A minibinder against a DUF35 domain-containing protein

Target, a DUF35 domain-containing protein from Pistricoccus aurantiacus: MNRHKHVEWDDPGNNSVLKFYERDPQDYVEPHPGSIITAIYEGFTVRVRVEAFVDGDTSIGEVVALINPRSGERKKTHSKLEVGDMVRVPDAMRSMDRRDPDVENKH

Starting binder, 63 residues: SVEELLKKLKEVRKEFEKTAKPEDKKYLAVFDDLIDYAEKENNEKDAREVLKQIYEIIKRLNQ

The site comprised the target's strand residues R3, H4, R49, E51, A52, F53, V54, I60, E62, M86, V87 and R88, with N2, P33 and D55 in loops. The binder met it with its second and third helices. All structures and binding outcomes here are predictions, unsupported by measured affinities. Each mutant was compared with the parent, the best design up to that point.

The first mutant, K40R, replaced a lysine in the binder's second helix that had no steady target contact. Predicted binding was essentially unchanged, and the parent was kept. The arginine formed a salt bridge with target D55 but also lay near target R88, so attraction and repulsion may have cancelled.

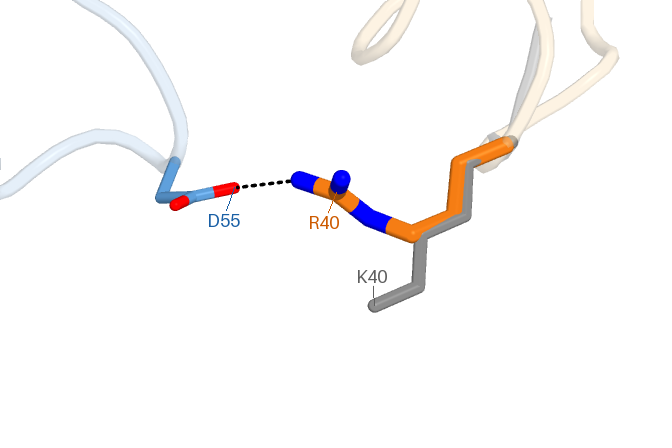
K40R beside target D55, with the old side chain gray, the new one orange and target residues blue. Here and below, any dashes link polar atoms that lie close in one sampled model; the text follows the consensus of the predictions, so the two can differ.

R60L changed a third-helix arginine that packed against target P33 and held target E51 by both a salt bridge and a hydrogen bond to its backbone. Predicted binding was much weaker. The mutant could not be placed reliably on the target. Leucine can make neither polar interaction, and their loss probably removed an anchor.

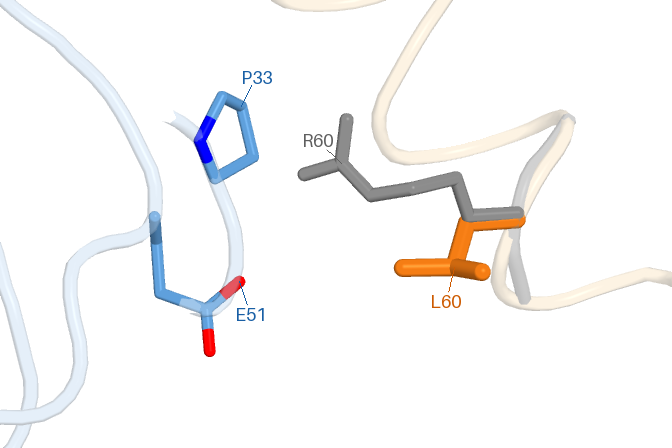
R60L laid onto the parent's pose, with target P33 and E51.

Y37F and Q53A came together. Binder Y37, in the second helix, rested on target V54 and D55, while binder Q53, in the third, hydrogen-bonded to the backbone of target F53. The pair gave much weaker predicted binding and no dependable binding geometry. Phenylalanine retains the ring whereas alanine forfeits the hydrogen bond, which made Q53A a plausible cause, although the lost tyrosine hydroxyl could not be excluded.

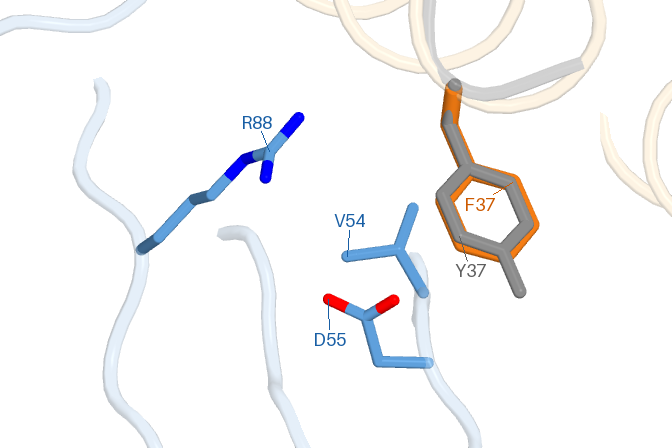
Y37F laid onto the parent's pose, with target V54, D55 and R88.

V30R and L34M altered two nonpolar residues of the second helix. The valine had touched target I60 and M86, and the leucine target A52 and I60. Binding was predicted to be far weaker, with the complex left uncertain. A long, charged arginine probably suited this hydrophobic patch poorly, but the flexible methionine may have contributed too.

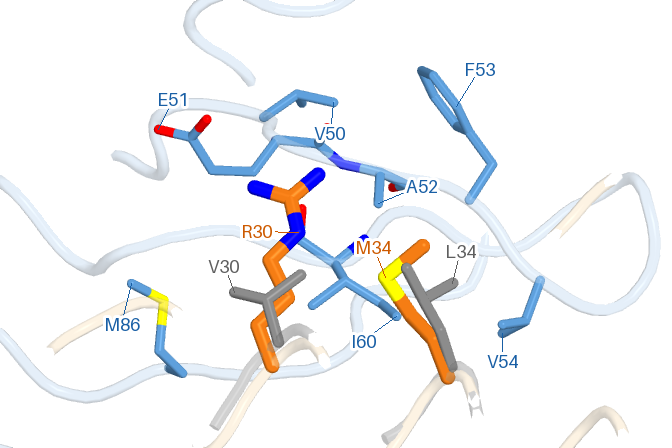
V30R and L34M laid onto the parent's pose, near target A52, I60 and M86.

L34I changed only the leucine against target A52 and I60. Predicted binding weakened, and no reliable arrangement emerged. Isoleucine is as large and as nonpolar as leucine but branches nearer the backbone and favors helices less, so shape or helix stability probably mattered here.

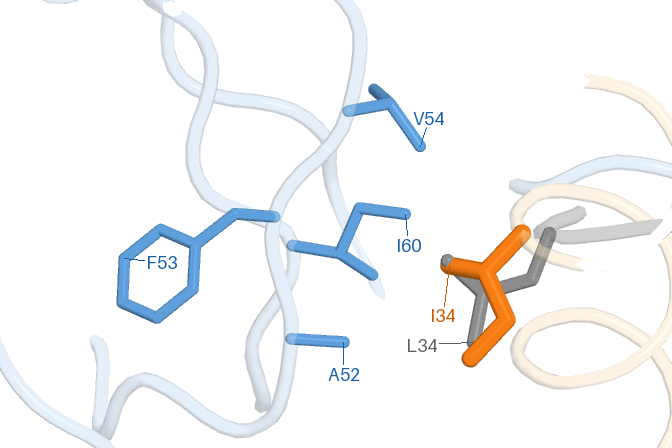
L34I with target A52, F53, V54 and I60.

The next mutant combined Y27H and D36T in the second helix. The tyrosine packed on target E51 and hydrogen-bonded to it, and the aspartate lay against target R3 in a salt bridge. The result was weaker predicted binding. Histidine preserved both contacts with E51, but threonine made no steady contact, and binder R60 lost its salt bridge to E51. Either missing ion pair might have been responsible, and the two edits could not be separated.

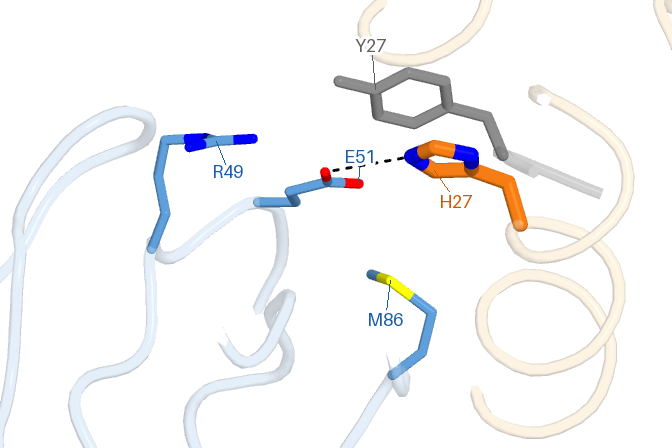
Y27H with target R49, E51 and M86.

Q53W replaced the binder glutamine that bonded to the backbone of target F53. Predicted binding fell sharply, and the binder's placement became uncertain. A strand edge offers backbone groups to a well-aimed polar partner, and a bulky indole probably could not reproduce the reach and geometry of the glutamine amide.

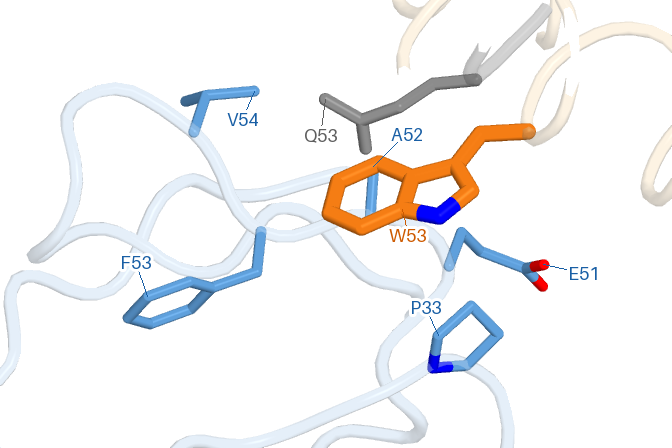
Q53W with target P33 and E51 through V54.

K25A and L28F changed second-helix residues with no steady target contact. This mutant was weaker in predicted binding and had no trustworthy docked structure. The parent's contacts did not explain the loss.

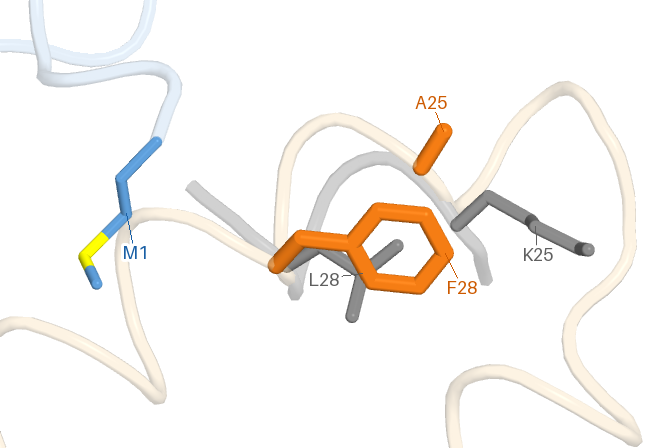
L28F and K25A with target M1.

D24Q was paired with Y37W. Binder D24, in the second helix, had no steady target contact, while Y37 lay on target V54 and D55. Predicted binding was stronger, and both edits passed into the new parent. Glutamine stayed out of steady contact, and tryptophan packed on the same two residues as tyrosine. Its broader ring may have covered them better, though an indirect benefit from D24Q remained possible.

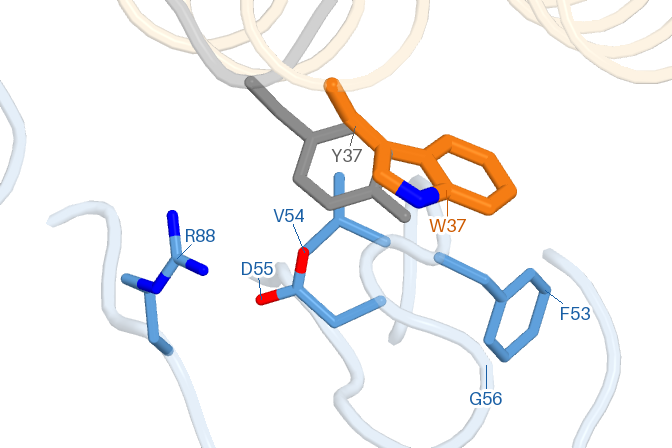
Y37W with target F53, V54, D55, G56 and R88.

L28Y and W37Y then changed a binder leucine that only grazed target M1 and the tryptophan on target V54 and D55. Predicted binding was far weaker. Y28 found no steady partner, and Y37 still packed on V54 and D55. The result was consistent with a preference for the larger ring at binder position 37, but L28Y could also have carried a cost.

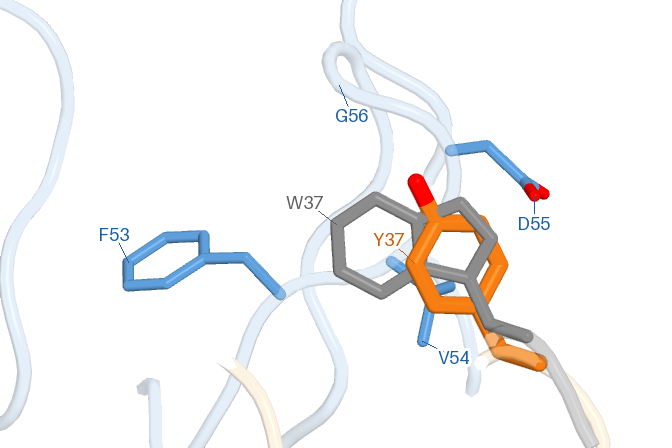
W37Y with target F53, V54, D55 and G56.

Y27R replaced the binder tyrosine that hydrogen-bonded to target E51 and, in this parent, packed against both E51 and M86. Much weaker binding was predicted, without a well-defined complex. Although arginine might have paired with E51, it lacks the aromatic ring and would add positive charge near target R49, either of which could have hurt.

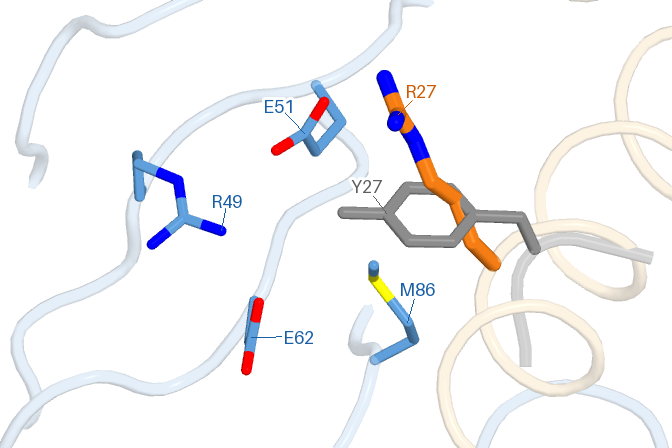
Y27R laid onto the parent's pose, with target R49, E51, E62 and M86.

D33T changed a second-helix aspartate that formed salt bridges with target R3 and R88, hydrogen-bonded to H4, and packed on H4 and I60. Predicted binding became weaker. The binder shifted, and threonine packed on target H4, I60 and R88 without those polar bonds. Binder A29 gained contact with M86 and L34 with I60, but Y27 left M86 and D36 lost its salt bridge to R3. The small side chain apparently gave too little packing in return for the charge.

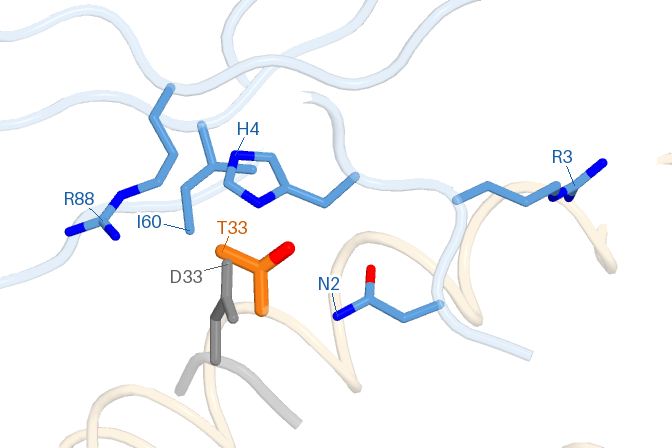
D33T with target N2, R3, H4, I60 and R88.

L28M and D33N altered the binder leucine that brushed target M1 and the same aspartate bridging target R3 and R88. This combination also weakened predicted binding. The binder adopted a different pose, with asparagine against target D97 and methionine making no steady contact. Asparagine offers neither charge nor much nonpolar surface, a possible reason, though L28M was not tested alone.

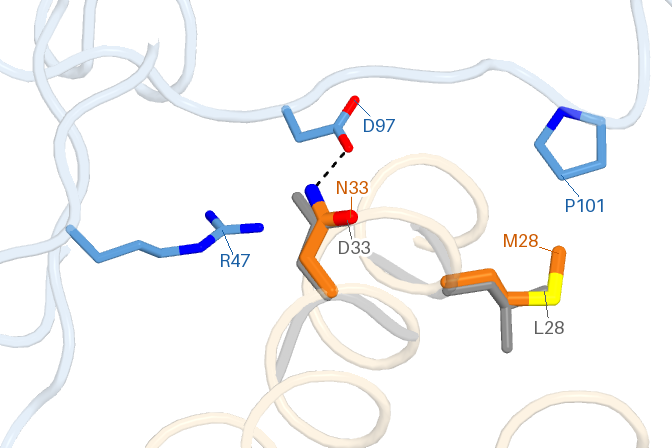
D33N and L28M, with the parent laid onto the mutant's pose, near target R47, D97 and P101.

D33L again replaced that binder aspartate, with its bonds to target R3, H4 and R88 and its packing on I60. Predicted binding grew stronger, and this mutant became the parent. Leucine packed on target H4, I60 and M86. Binder A29 gained contacts with H4 and M86, and V30 with E51, while Y27 left M86 and both D32 and D36 lost interactions with R3. Burying an aspartate means stripping away its water, and leucine probably avoided that cost while filling the hydrophobic patch better than threonine or asparagine could.

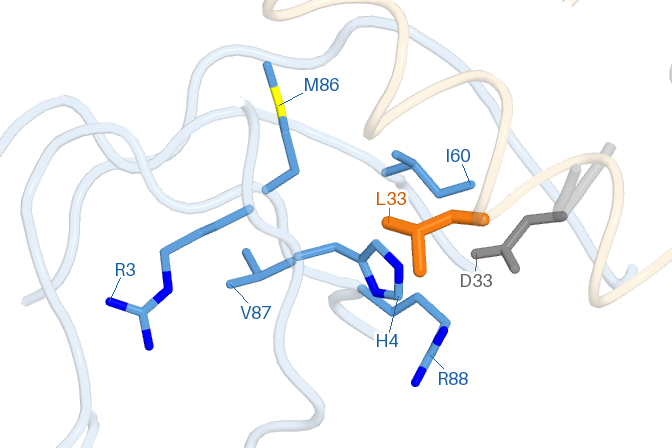
D33L with target R3, H4, I60, M86, V87 and R88.

A29I and Y55E changed a second-helix alanine lying on target R3, H4 and M86 and a third-helix tyrosine with no steady target contact. Predicted binding stayed about level, so neither edit was kept. Isoleucine retained the alanine's partners and reached target N2, as did binder K26, while the glutamate made no steady contact. Binder L33 lost touch with M86, so packing may simply have been redistributed.

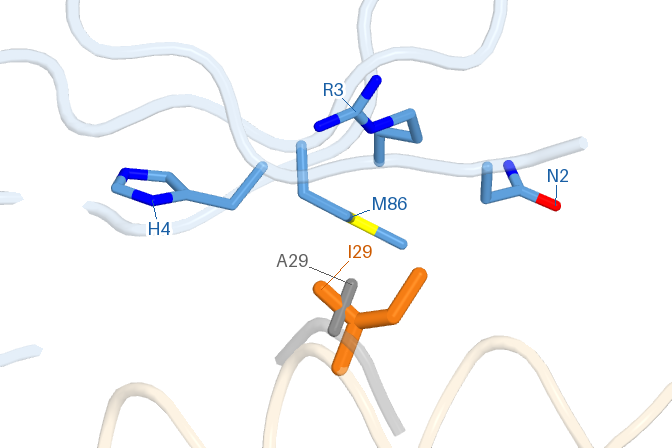
A29I with target N2, R3, H4 and M86.

Q53F replaced the binder glutamine hydrogen-bonded to the backbone of target F53. Predicted binding was far weaker, and no reliable complex was obtained. A phenyl ring cannot supply that bond. Together with the tryptophan and alanine mutants, this suggested that the site needed the amide more than extra bulk.

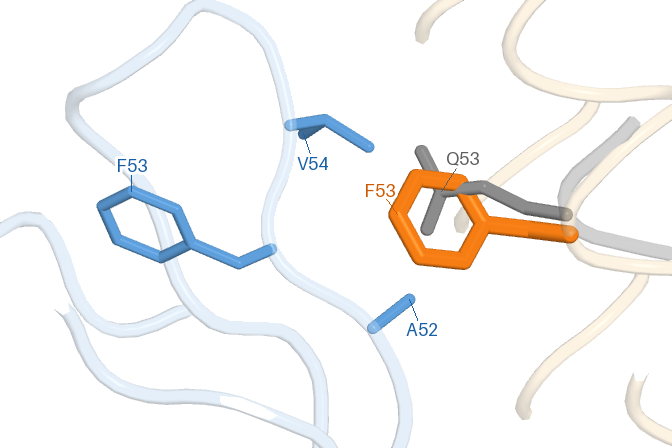
Binder edit Q53F with target A52, F53 and V54.

The best design carried D24Q, D33L and Y37W. Its predicted binding was much stronger than that of the starting binder, and its interface was modelled with confidence.

Final binder: SVEELLKKLKEVRKEFEKTAKPEQKKYLAVFDLLIDWAEKENNEKDAREVLKQIYEIIKRLNQ

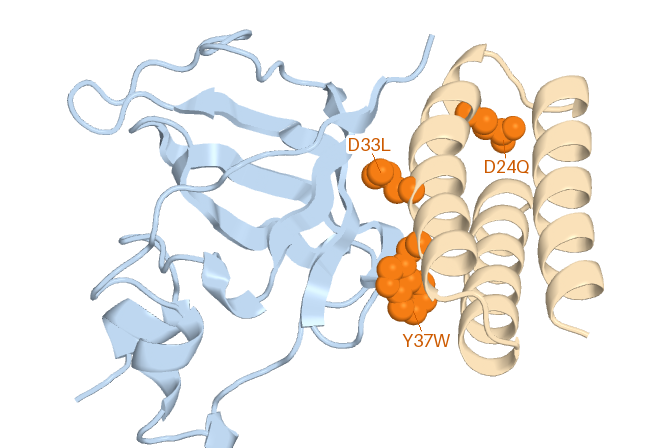
The final complex, with the target pale blue, the binder pale orange and side chains that differ from the start as orange spheres.

For this target, the predictions favored a nonpolar center on the binder's second helix. V30, L33 and L34 covered target A52, I60 and M86, with leucine preferred to aspartate or threonine at 33 and to isoleucine at 34. A large aromatic at 37 lay over target V54 and D55, although tryptophan's advantage appeared only alongside other edits. Around this center the predictions favored precise polar partners: binder Q53 for the backbone of target F53, and binder Y27 and R60 for target E51. Binder K26 also paired with target E62, but was never varied.

The edits to avoid, by these predictions, were nonpolar or aromatic replacements at binder positions 53 and 60, arginine at 27, and probably arginine at 30. Every mutant altered at 28 also had weaker predicted binding, though always with a second edit. Added contacts at 29 and 40 brought no clear predicted gain, and the salt bridges from position 33 proved dispensable when a well-fitting hydrophobic side chain took their place.